A binder for this site on the DUF2262 domain-containing protein from an unclassified Janthinobacterium had to cover exposed hydrophobic side chains on a sheet while accommodating the acids and histidines around them. Every structure and binding effect described here came from computation, not experiment.

Target sequence: MTDTDTSHIDHIDERFGTLVMVPAMNSYAGTASWQDTVVDLHCSLDDASSLQHVLPVAHALWQDQTAWQDKLHTGVIGKLLELKNSTWLEEDEQPLSAADFSARMTLLSVTVYAGGGFDFLYHDGDLFWGHVIEVSGSLENGVTHADILG

Starting binder sequence: SEREKKREILISAIAIFLVKRVPDEGYDYDYMRKFAKEVLEEYAEKLRESVKEILETDDEEEVEEVLDMAGEKFIEIMKGYIERYERKRQ

A model of the two together, with the target as the first chain:
């Protein structure tokens, strides 16, 4: 029990600053600015032996964040706008445009995985009555899935 | 300070951890607090060990405060969902 605990060494990243190794979650956790919003950033080690295999995914997203923002919103609109307008409108609410839908989402967190996978969690701005919106995909395939949690 | 920054990172990370594990069924505040407590208890030993190591503390009260604040942040994130569920059940 006298071993040096080097397995929990934080990573100080040039872009993201302090990323804390959280053993209970098998992930590095930190914060980052996405399009001027401070969000949680998690780098999952579930499919990787080290941060070196996961962190580049986060860097790729952030390096091209305007383009990824467009892809994420286009993907969510394509998968969830019709659901909002067909099933989740308030009694007196008019169908939303794509722009109205996009404007209500607020990013909470980004998780990245080895192999280029990611998920983005959004507070729904009451689009789906308080359900968190989860948007997932990969660097290779773009946005492939969007759903509401709960 | 760096320690305060890590503390806030931990609180938020645990709250998001809870959000990702929300069941598909509808909930009021009582159910969501019970859910959060049950998940935190399930991972309790590992979470407490992680908090102690990251914050370099043996203070059990400080560790429990981090977990409590994470649960409250989780409830805050889910507030809109919970409030609508409660109105629907009334």
């Amino acid at each position: 029990m006298t071993d040096t605990d080097t397995s929990h060494i934080d990573h100080i990243d040039e872009r993201f600053g302090t990323l804390v190794m959280v053993p209970a979650m098998n992930s590095y956790a930190g914060t980052a600015s996405w399009q001027d919003t401070v969000v949680d950033l998690h780098c999952s080690l579930d499919d990787a032996s080290s941060l070196q295999h996961v962190l580049p995914v986060a860097h790729a997203l952030w390096q091209d964040q305007t383009a990824w923002q467009d892809k994420l919103h286009t993907g969510v609109i394509g998968k969830l706008l019709e659901l909002k307008n067909s099933t989740w409108l308030e009694e007196d609410e008019q169908p939303l445009s794509a722009a109205d839908f996009s404007a209500r989402m607020t990013l909470l967190s980004v998780t990245v995985y080895a192999g280029g996978g990611f998920d983005f969690l959004y507070h729904d701005g009451d689009l789906f009555w308080g359900h968190v919106i989860e948007v997932s995909g990969s660097l290779e395939n773009g946005v492939t899935h969007a759903d509401i949690l709960g | 300070s760096e320690r305060e920054k890590k503390r806030e990172i931990l609180i938020s990370a645990i709250a998001i951890f809870l959000v990702k594990r929300v069941p598909d069924e509808g909930y009021d505040y009582d159910y969501m607090r019970k859910f959060a407590k049950e998940v935190l208890e399930e991972y309790a030993e590992k979470l407490r060990e992680s908090v102690k190591e990251i914050l370099e503390t043996d203070d059990e009260e400080e560790v429990e405060e981090v977990l409590d604040m994470a649960g409250e942040k989780f409830i805050e994130i889910m507030k809109g969902y919970i409030e609508r569920y409660e109105r629907k059940r009334q």

The 90-residue minibinder laid its first helix across the sheet, its second beside a short target helix, and its third against the target's loops. Each design introduced mutations into the best binder so far, the template.

The first design changed lysine 46 to tyrosine and leucine 47 to tryptophan, both resting on target Ala24. With these mutations, binding would probably have been untouched. The tryptophan also reached target Val22 and Met25, but lost contacts on the binder's first helix may have offset that.

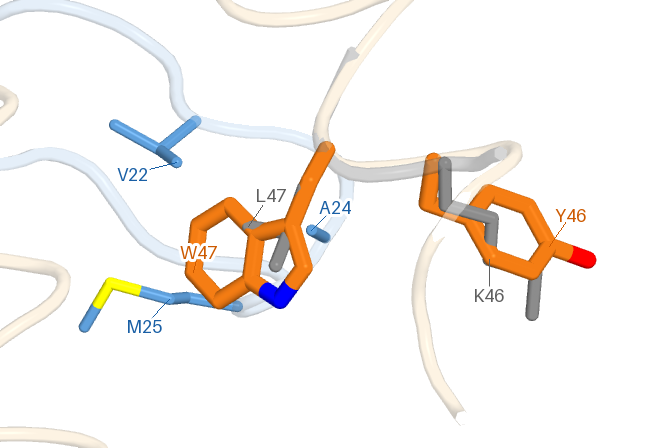
Leucine 47 to tryptophan and lysine 46 to tyrosine near target Val22, Ala24 and Met25, with old side chains gray, new ones orange and target residues blue. Here and below, any dashes link polar atoms that lie close in one sampled model; the text goes by what most predictions agree on, which may be fewer bonds.

Isoleucine 14 to leucine, against target Met25, came with arginine 84 to tyrosine, where the arginine had bridged target Glu90 and Asp126 and lain on Trp129. Predicted binding was essentially unchanged. The leucine only grazed Met25 and the tyrosine kept just Trp129, but new contacts elsewhere perhaps compensated.

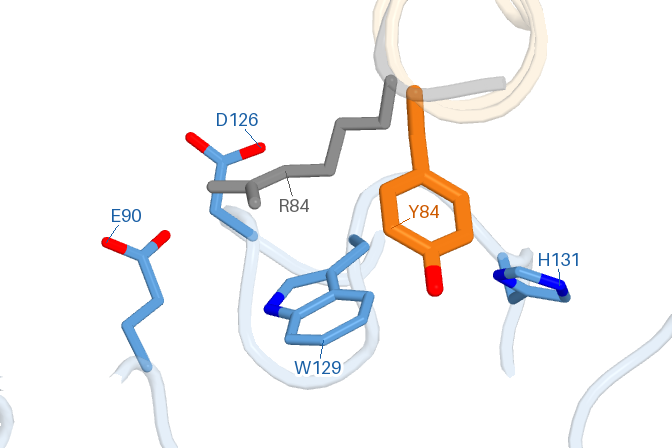
Arginine 84 to tyrosine near target Glu90, Asp126 and Trp129.

Phenylalanine 17 to tyrosine and glutamate 53 to arginine replaced residues that touched target Met25 and hydrogen-bonded to target His8, respectively. Modelled association was on par with the template. The tyrosine held Met25, while the arginine lost the hydrogen bond, suggesting that bond mattered little.

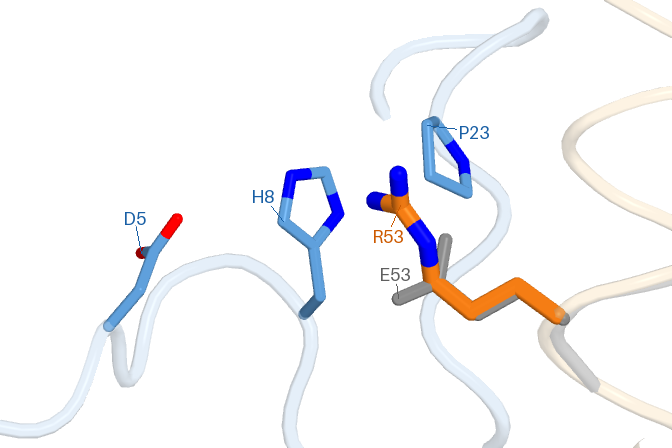
Glutamate 53 to arginine near target His8 and Pro23.

Isoleucine 16, on target His42 and Ser109, was changed to methionine, and proline 23, grazing target Gly150, to threonine. The pair was computed to be binding-neutral. The methionine added target Leu108 and Leu121 without evident benefit.

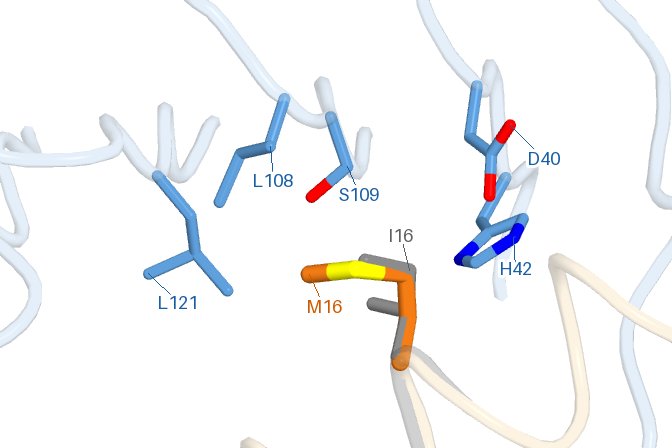
Isoleucine 16 to methionine near target His42, Leu108, Ser109 and Leu121.

Phenylalanine 17 to valine and proline 23 to glutamine altered the neighbors of target Met25 and Gly150. Binding would probably have stayed much the same. Valine still reached Met25, so a ring seemed unnecessary there.

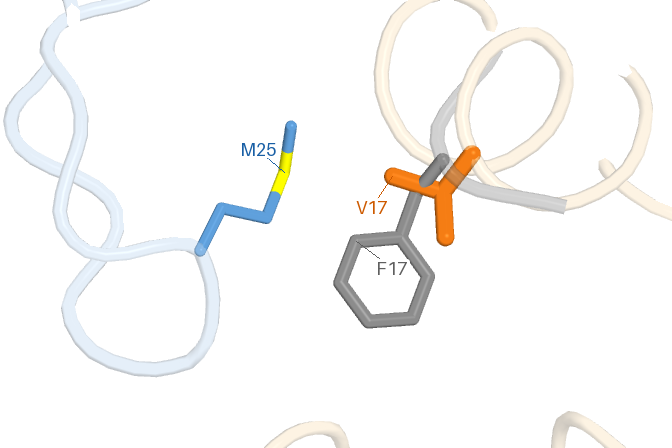
Phenylalanine 17 to valine beside target Met25.

Serine 12, hydrogen-bonded to target Asp40, was changed to threonine, and valine 19, against target Val132, to lysine. Predicted binding was severely impaired. Both kept their neighbors, but the hydrogen bond vanished, and binder Lys20 lost target Asp119 and Leu121. A charge on a hydrophobic patch may have unsettled the helix, though the threonine could share the blame.

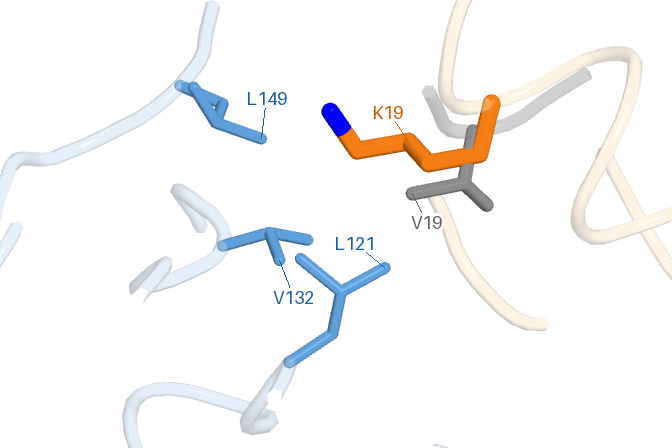
Valine 19 to lysine near target Leu121, Val132 and Leu149.

Phenylalanine 17 to isoleucine, at target Met25, accompanied isoleucine 54 to methionine, at target Val20 and Val22. Modelled association was disfavored relative to the template. Met25 stayed covered, but the methionine missed Val22. Since position 17 had tolerated other residues, the flexible methionine was the likelier cause.

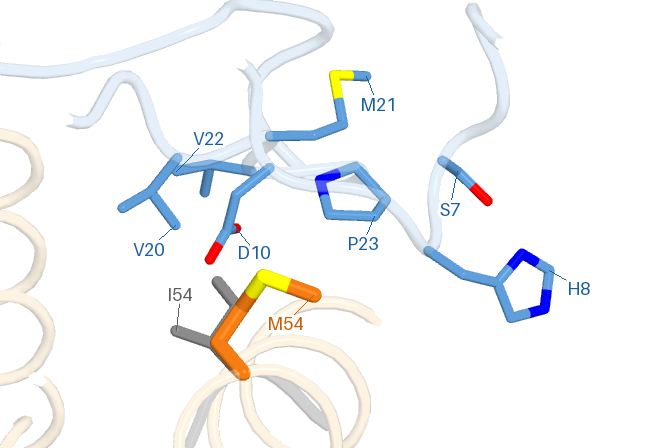
Isoleucine 54 to methionine near target Val20 and Val22.

Glutamate 56, a loop residue with no lasting target contact, was changed to serine, and tyrosine 81, on target Gly130 and His131, to lysine. This was a predicted gain for binding, and both mutations entered the template. The lysine kept those contacts and added target Gly150, while the serine stayed clear. Both made the binder more positive, which may have suited this acidic target.

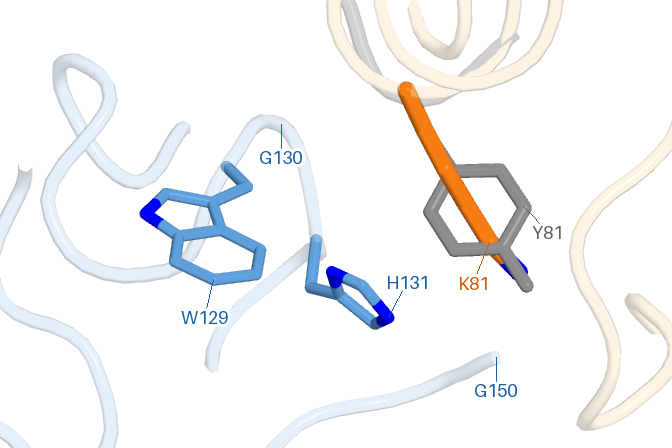
Tyrosine 81 to lysine near target Gly130, His131 and Gly150.

Next came methionine 78 to lysine and arginine 84 to histidine. The methionine had brushed target Gly130 and Val132; the arginine had paired with target Glu90 and lain on Trp129. Binding would probably have improved, and both were carried forward. The lysine hydrogen-bonded to the backbone of target Gly150, and the histidine to Glu90 and Asp126 while keeping Trp129. Binder Ile16 and Ile77 also gained target Leu108, suggesting closer seating, though neither mutation could be credited alone.

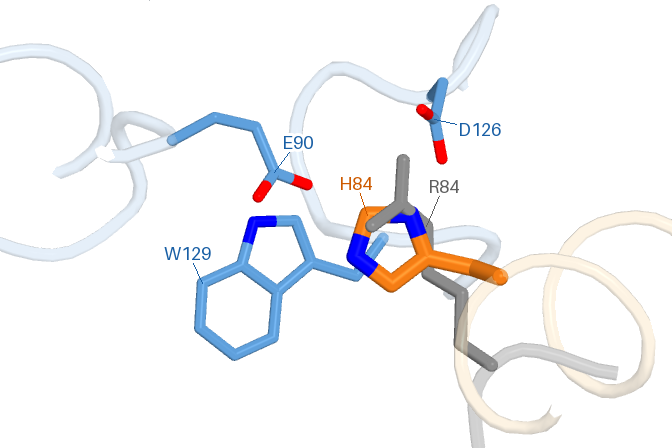
Arginine 84 to histidine near target Glu90, Asp126 and Trp129.

Lysine 78 to arginine and histidine 84 to arginine changed those same partners of target Gly150, Glu90 and Asp126. Computed binding was impaired. Binder Arg78 found no stable partner, Arg84 held Glu90 but not Asp126, and packing on target Leu108 disappeared. The larger side chains plausibly fitted less well.

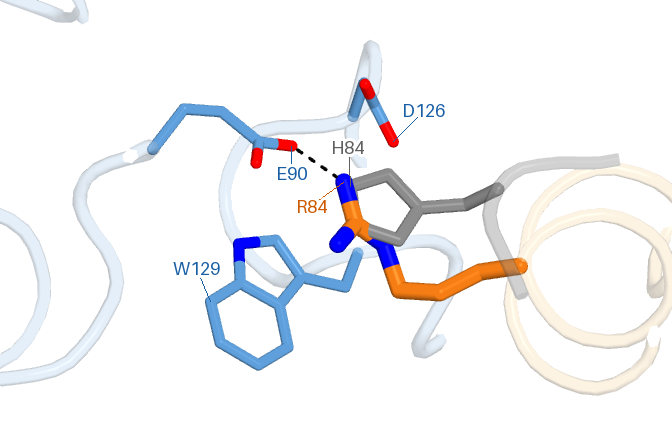
Histidine 84 to arginine near target Glu90, Asp126 and Trp129.

Phenylalanine 17 to methionine, at target Met25, joined isoleucine 54 to valine, at target Val20 and Val22. Predicted association roughly matched the template's. The methionine kept Met25 and the valine lost Val22, so that contact seemed less important at position 54 than a compact, branched shape.

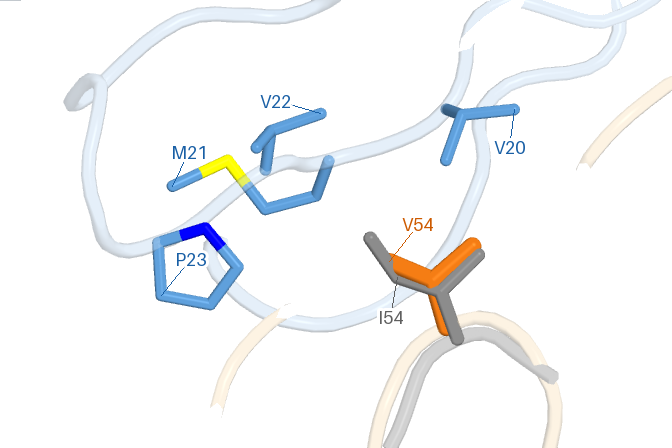
Isoleucine 54 to valine near target Val20 and Val22.

Isoleucine 9, on target Val20, Ala29 and Gly30, was changed to aspartate, as was serine 12, the partner of target Asp40. This was a large predicted loss for binding. Binder Asp9 gave up the hydrophobic packing, and Asp12 sat against Asp40, where like charges probably repelled.

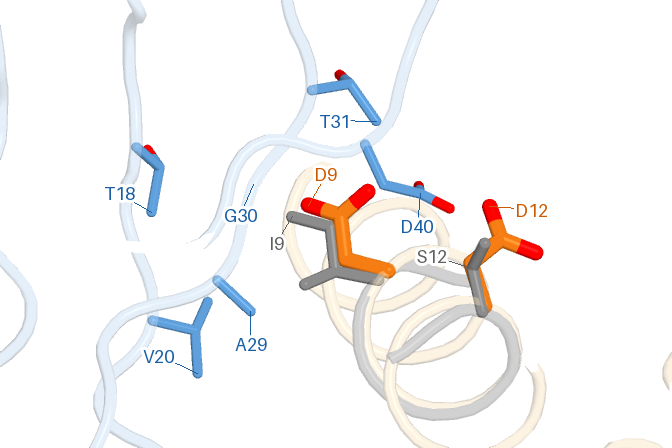
Isoleucine 9 and serine 12 to aspartate near target Val20, Ala29, Gly30 and Asp40.

Alanine 13, lightly touching target Met25, Ala29, Asp40 and His42, was changed to tyrosine, as was isoleucine 54, on target Val20 and Val22. Binding would probably have been badly compromised. Binder Tyr13 gained packing, but Tyr54 and Leu10 lost target Val22, and binder Ile9 lost target Val20. The two rings may have wedged the binder away.

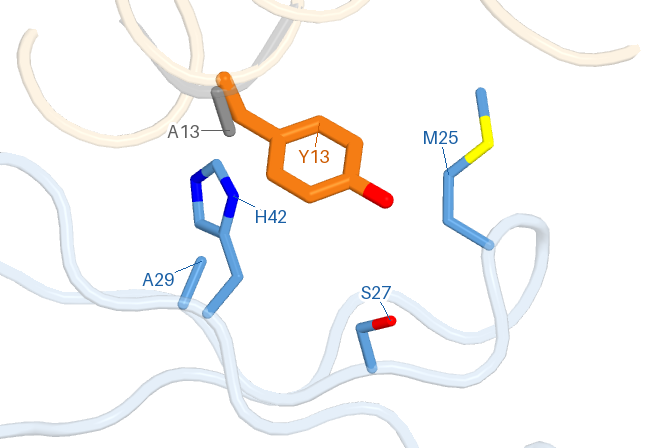
Alanine 13 to tyrosine near target Met25, Ser27, Ala29 and His42.

Proline 23 to serine and aspartate 24 to glutamine altered the loop beside target Gly150, where the aspartate had hydrogen-bonded to target His131. Predicted binding was weaker. That bond disappeared, and binder His84 and Tyr85 lost contacts too, suggesting the loop helped position the third helix.

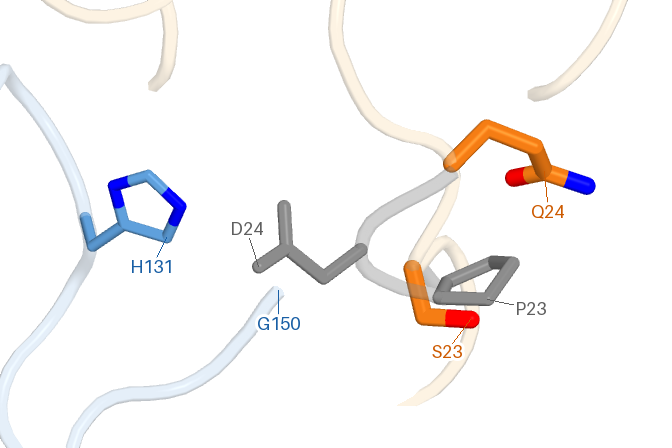
Aspartate 24 to glutamine and proline 23 to serine near target His131 and Gly150.

Isoleucine 54 to methionine, at target Val20 and Val22, came with histidine 84 to arginine, at target Glu90, Asp126 and Trp129. Modelled association was less favorable than the template's. The arginine bridged both acids, but the methionine missed Val22, and contacts with target Leu108 and Asp119 went. The new salt bridges apparently could not compensate.

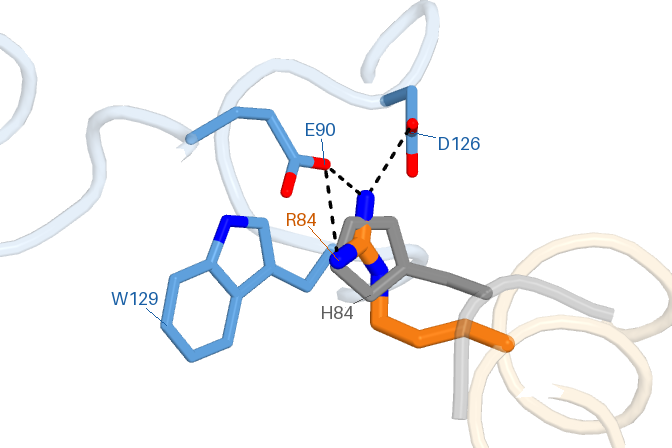
Histidine 84 to arginine beside target Glu90, Asp126 and Trp129.

Glutamate 53, hydrogen-bonded to target His8, was changed to methionine, and tyrosine 85, on target Trp129 and His131, to phenylalanine. The pair was a computed loss for binding. The methionine lay against target His8 and Pro23, but the phenylalanine disengaged and contacts with target Leu108 and Asp119 vanished, perhaps reflecting a shifted binder.

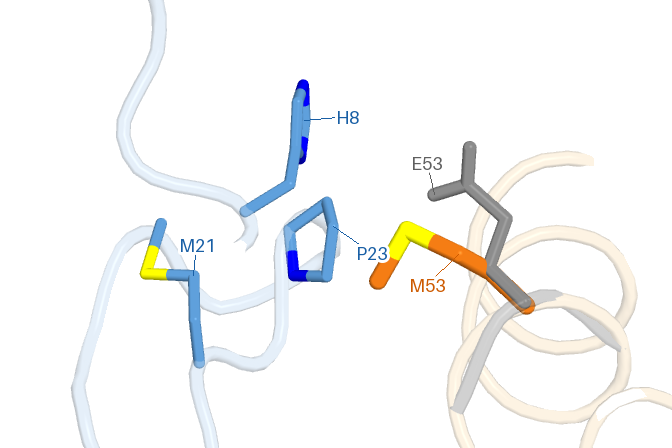
Glutamate 53 to methionine near target His8 and Pro23.

Alanine 13 to methionine, near target Met25, Ala29 and His42, accompanied tyrosine 85 to phenylalanine, on target Trp129 and His131. Binding would probably have been unaffected. The methionine settled against those neighbors and target Val22, perhaps offsetting lost packing on target Leu108 and Ala24. Here the phenylalanine kept both partners, so the hydroxyl seemed inessential.

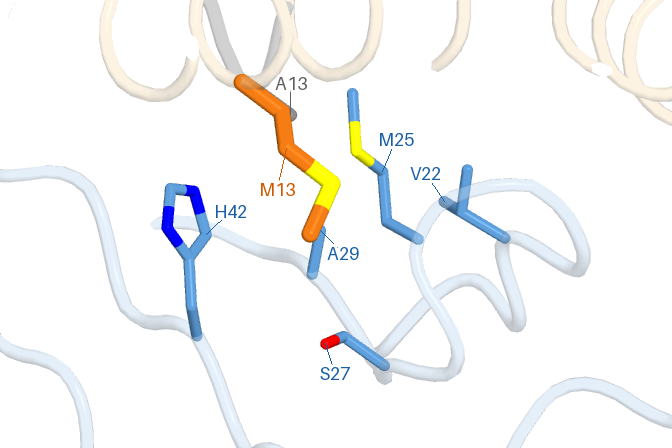
Alanine 13 to methionine near target Val22, Met25, Ala29 and His42.

The best design carried glutamate 56 to serine, methionine 78 to lysine, tyrosine 81 to lysine and arginine 84 to histidine, and was predicted to bind far better than the starting binder.

Final binder sequence: SEREKKREILISAIAIFLVKRVPDEGYDYDYMRKFAKEVLEEYAEKLRESVKEILSTDDEEEVEEVLDMAGEKFIEIKKGKIEHYERKRQ

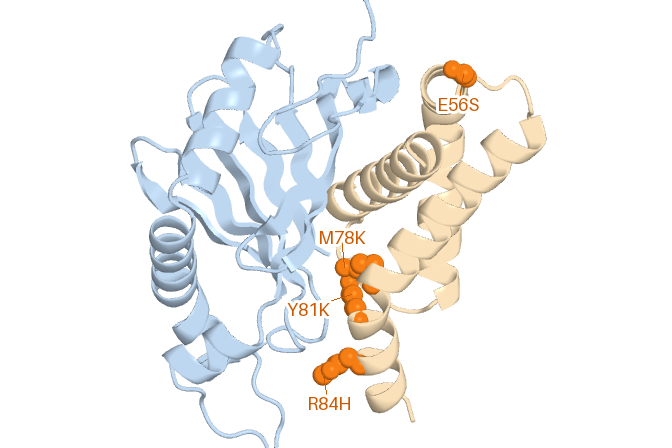
The final complex, with the target pale blue, the binder pale orange and the changed side chains as orange spheres.

The predictions favored a first helix with hydrophobic Ile9, Leu10, Ile16 and Val19 on the sheet, a small, neutral Ser12 bonding to target Asp40, and Lys20 pairing with target Asp119. Binder position 54 did best with isoleucine or valine, whereas position 17 accepted varied hydrophobic residues. Against the target's loops, the favored binder combination was Lys78, Lys81 and His84, supported by Pro23 and Asp24.

Because mutations came in pairs, the warnings applied to combinations. The predictions disfavored acids at binder positions 9 and 12, lysine at 19 with threonine at 12, tyrosines at 13 and 54, and every design that put methionine at 54 or returned arginine to 84.